# Mutating a minibinder against a HIRAN domain-containing protein

The target, a HIRAN domain-containing protein from Pseudomonadota: MTDVSDRDEKPGRAAIVAGTGHKNENGASRARLIQRHCRKDMEIQLRREPSNPYDSNAISVWMPVPRFLFWGTKHVQIGYIKSRRAKSLAPVMDKGVKVEAFVHSFWAPDDLLIPRVSLSLYY

The starting binder, 93 residues long: MSEKERLKKRHEELVKEQEELLEELERLIREKGLEGKSKYLNELVNQSREVLEEMREDLEYFPEEPPHQIGIDIREYELFIEAMKREIEKLKQ

The binder's second and third helices face a site that includes the target's Trp107 and Arg116 on strands, its Leu112 to Ile114 loop, and its basic patch of Lys82, Arg84 and Lys87. Below, residues belong to the binder unless assigned to the target.

All structures and binding outcomes here are computed predictions, not measurements. Each design is made from, and compared with, the template: the best binder so far.

## Design 1

With Glu43 to Ile, Glu54 to Gln and Glu65 to Asn, is binding predicted to be tighter or looser? Much looser.

In the template, Glu43 lies against target Trp107, Glu54 forms salt bridges with target Lys82 and Arg116, and Glu65 hydrogen-bonds to target Ser83. The variant cannot be placed reliably, and no single mutation can be blamed.

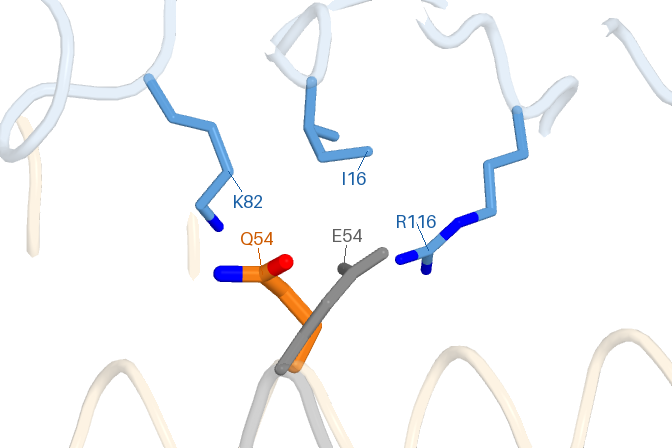
Glu54 to Gln, with the old side chain gray, the new one orange, and target Ile16, Lys82 and Arg116 blue. Dashes in these pictures mark polar contacts in a single prediction; the discussion ignores those that don't recur across predictions.

## Design 2

Is predicted binding preserved, improved or reduced following Gln47 to Asn, Gly71 to Glu and Ala83 to Val? Improved, and this becomes the template.

Asn47 keeps glutamine's contact with target Trp107 and hydrogen bond to target Arg116. On helix 3, the larger Val83 rests against target Leu112, which alanine hardly reaches, while position 71 makes no lasting contact. Added hydrophobic contact may help, but no mutation is tested alone.

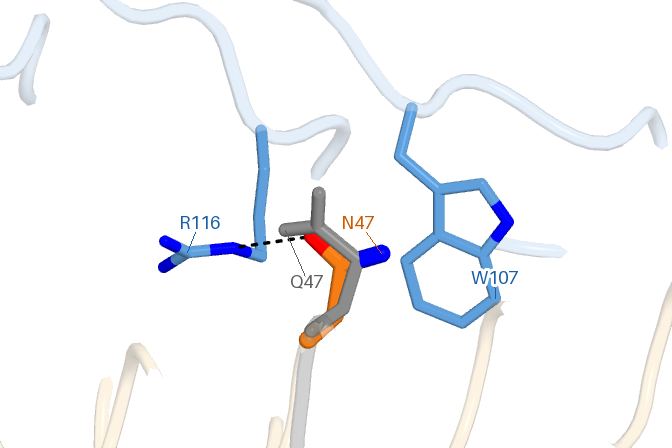
Gln47 to Asn, beside target Trp107 and Arg116.

## Design 3

Does Tyr61 to Ser raise predicted binding? It doesn't; it lowers it sharply.

The tyrosine on helix 2 leans on target Arg84, whereas serine only grazes it. Aromatic rings suit arginine's flat charged group, so losing that surface with nothing in return plausibly explains the drop.

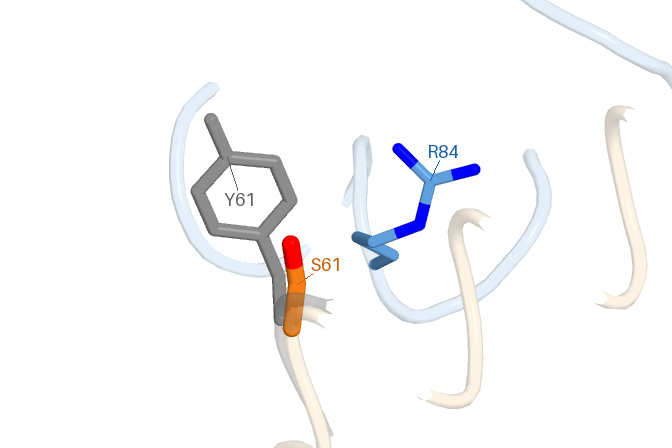
Tyr61 to Ser, beside target Arg84.

## Design 4

After Glu57 to Asp, Asp73 to Ser and Val83 to Ile, does the binder bind more or less avidly? Less avidly, by prediction.

Asp57 retains the salt bridge to target Arg84, Ile83 still meets target Leu112, and position 73 remains marginal. These contacts do not explain the decline.

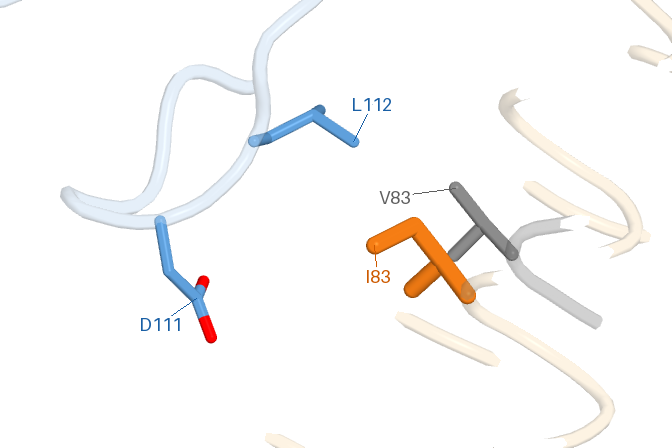
Val83 to Ile, near target Asp111 and Leu112.

## Design 5

Is the Glu76 to Met variant expected to bind more tightly or more loosely? Far more loosely.

Both side chains reach from helix 3 to target Ile114, but methionine loses the hydrogen bond to the backbone of target Gly19. That loop appears to need a polar partner.

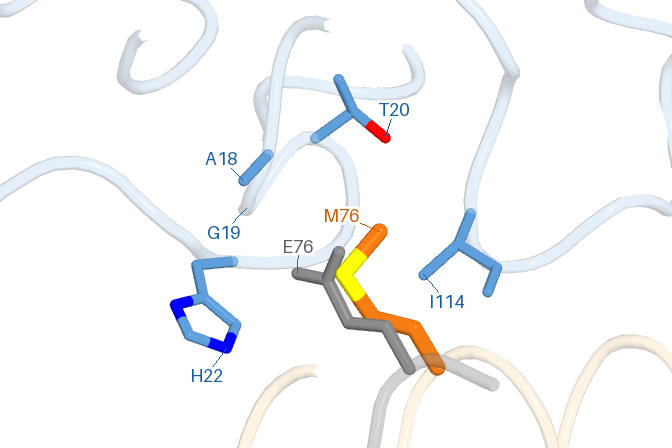
Glu76 to Met, near target Gly19, Thr20 and Ile114.

## Design 6

Do Tyr61 to Ser and Leu79 to Tyr preserve, improve or reduce modelled binding? They improve it, and both enter the template.

Ser61 again gives up most contact with target Arg84. Leu79 meets only target Ile114, but Tyr79 also covers target Leu112 and Leu113, hydrogen-bonding to the latter's backbone. Since Ser61 alone fares badly on the same template, the gain points to Tyr79, whose ring and hydroxyl suit a loop with greasy side chains and accessible backbone.

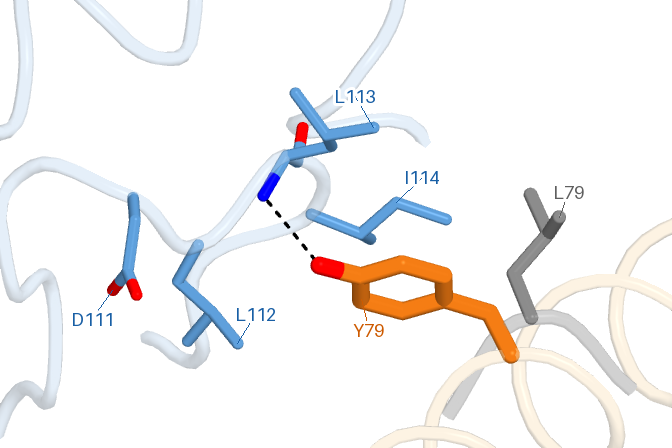
Leu79 to Tyr, along target Asp111 to Ile114.

## Design 7

Do Glu43 to Asp and Leu44 to Glu raise computed affinity? They don't; it falls steeply.

Both original residues, on helix 2, touch target Trp107, and Glu43 hydrogen-bonds to it. The variant has no dependable bound arrangement. Putting charge against the ring may be costly, as may shortening the hydrogen-bond partner.

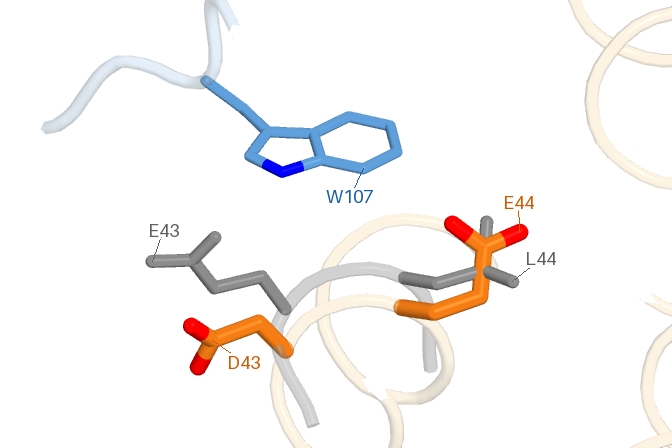
Glu43 to Asp and Leu44 to Glu, overlaid on the template's pose beside target Trp107.

## Design 8

After Tyr40 to His and Glu43 to Tyr, is binding more or less avid? Much less avid, the prediction suggests.

Tyr40 spans target Trp107 and Pro109, while histidine merely brushes the tryptophan. Tyr43 keeps contact with that ring but loses glutamate's hydrogen bond. Either loss could matter.

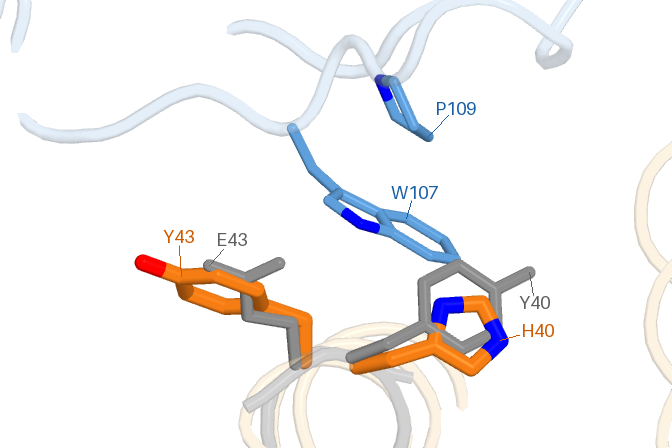
Tyr40 to His and Glu43 to Tyr, near target Trp107 and Pro109.

## Design 9

Do Leu44 to Ile, Val51 to Ala and Glu57 to Asp tighten or loosen predicted binding? They loosen it greatly.

Ile44 still meets target Trp107, and Asp57 still pairs with target Arg84. Ala51, however, loses most of valine's contact with target Arg116, and Glu50's salt bridge to that arginine disappears. Poorer support there is one possible cause.

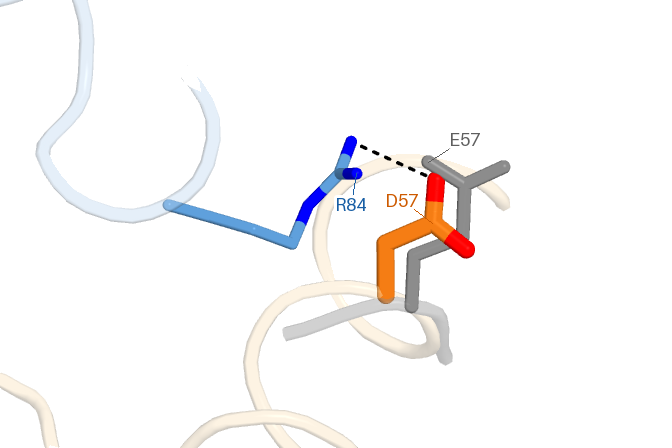
Glu57 to Asp, beside target Arg84.

## Design 10

Following Leu44 to Glu and Gln69 to His, is expected binding preserved, improved or reduced? Greatly reduced.

The template sets Leu44 against target Trp107 and Gln69 against target Ser83; the variant's placement is uncertain. Glu44 also appears in design 7, which casts suspicion on it without isolating it.

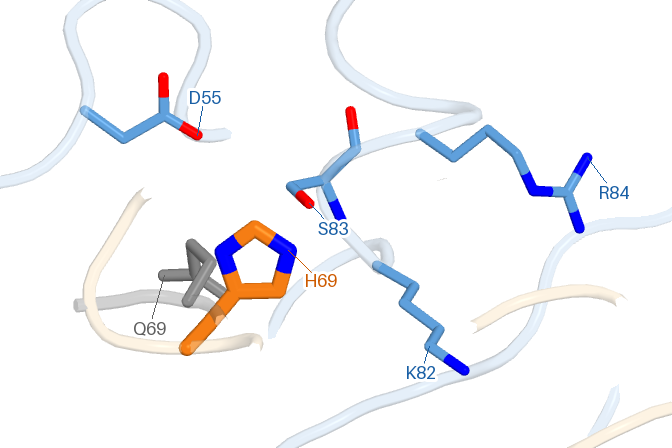
Gln69 to His, overlaid on the template's pose near target Asp55 and Ser83.

## Design 11

Does Arg86 to Lys raise binding? It doesn't; predicted binding is flat, and the template stays.

Neither side chain holds a steady target contact from this helix 3 position, and the positive charge is conserved, which probably explains the tolerance.

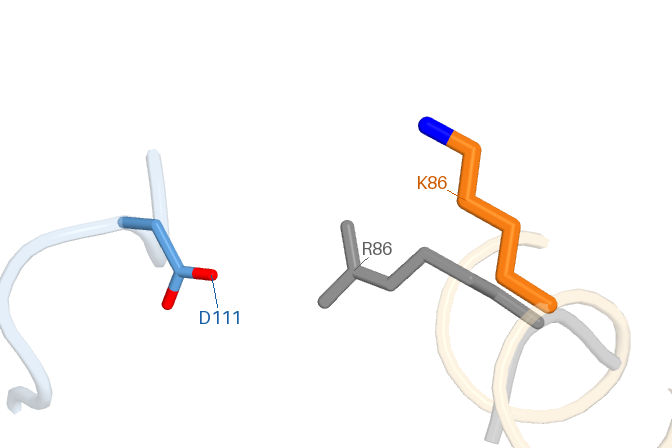
Arg86 to Lys, shown with target Asp111.

## Design 12

After Leu44 to Ala, Val51 to Ala and Phe80 to Asn, does the binder hold on more or less avidly? Far less avidly, as modelled.

The original side chains form a hydrophobic bed for target Trp107 and Arg116, with Phe80 touching both. Shrinking them together probably dismantles it, though no trustworthy complex emerges to show this.

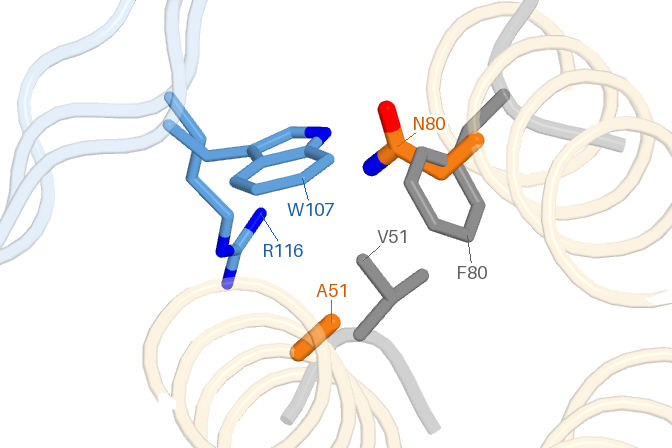
Phe80 to Asn and Val51 to Ala, with target Trp107 and Arg116.

## Design 13

Does Glu54 to Gln alone make computed binding tighter or looser? Looser.

Glutamine keeps the contact with target Ile16 but forfeits the salt bridges to target Lys82 and Arg116. With size nearly unchanged, the missing negative charge is the likely reason.

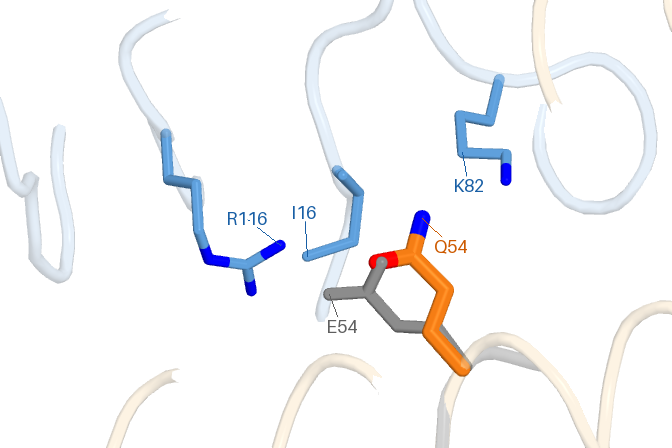
Glu54 to Gln, among target Ile16, Lys82 and Arg116.

## Design 14

Is modelled binding preserved, improved or reduced following Gln69 to Ser? Improved, so Ser69 joins the template.

Glutamine, early in helix 3, rests on target Ser83, while serine only skims target Asp55 and Ser83. The contacts offer no clear reason for the gain.

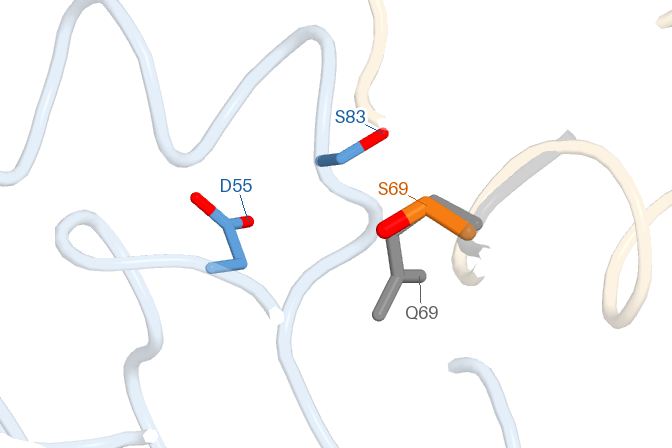
Gln69 to Ser, near target Asp55 and Ser83.

## Design 15

Does Glu65 to Ile raise expected affinity? It doesn't; affinity is about level, and the template is kept.

This loop glutamate hydrogen-bonds to target Ser83 and the backbone of target Arg84. Isoleucine does neither, but a new hydrogen bond from Ser69 to target Ser83 may compensate.

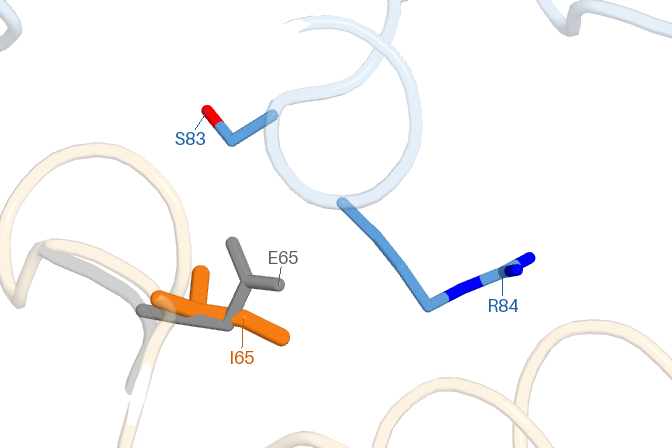
Glu65 to Ile, near target Ser83 and Arg84.

## Design 16

After Asp58 to Ser, Asp73 to Glu and Tyr79 to Asn, is binding more or less avid? Apparently neither; the prediction looks unchanged, and the template stands.

Ser58 loses the salt bridges to target Lys82 and Arg84, and Asn79 retains only target Ile114. Meanwhile Glu73, reaching farther than aspartate, lies along target Lys82 and hydrogen-bonds to target Ser83. Gains and losses may cancel.

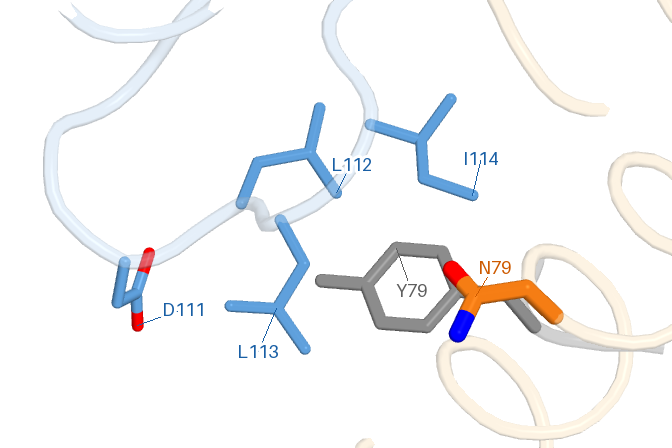
Tyr79 to Asn, along target Asp111 to Ile114.

## What this target wants

Design 14 is the best overall, with far stronger predicted binding than the start. It carries Gln47 to Asn, Tyr61 to Ser, Gln69 to Ser, Gly71 to Glu, Leu79 to Tyr and Ala83 to Val.

Its sequence: MSEKERLKKRHEELVKEQEELLEELERLIREKGLEGKSKYLNELVNNSREVLEEMREDLESFPEEPPHSIEIDIREYEYFIEVMKREIEKLKQ

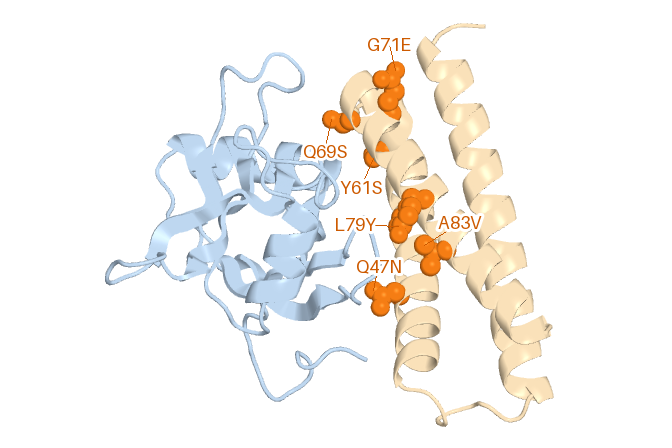
The final complex, with the target pale blue, the binder pale orange and the mutated side chains as orange spheres.

The predictions favor aromatic and hydrophobic side chains around target Trp107 and Arg116 (Tyr40, Leu44, Val51 and Phe80), edged by hydrogen bonds from Glu43 and Asn47, although this evidence comes from combined mutations. They favor acidic residues facing the target's basic ones, most clearly Glu54, and partners for the target's loop backbones, namely Glu76 and Tyr79. At position 69, small serine is preferred to glutamine.

They argue against charging or shrinking the hydrophobic patch, neutralizing Glu54, putting a nonpolar residue such as methionine at 76, and removing Tyr61 without a gain elsewhere.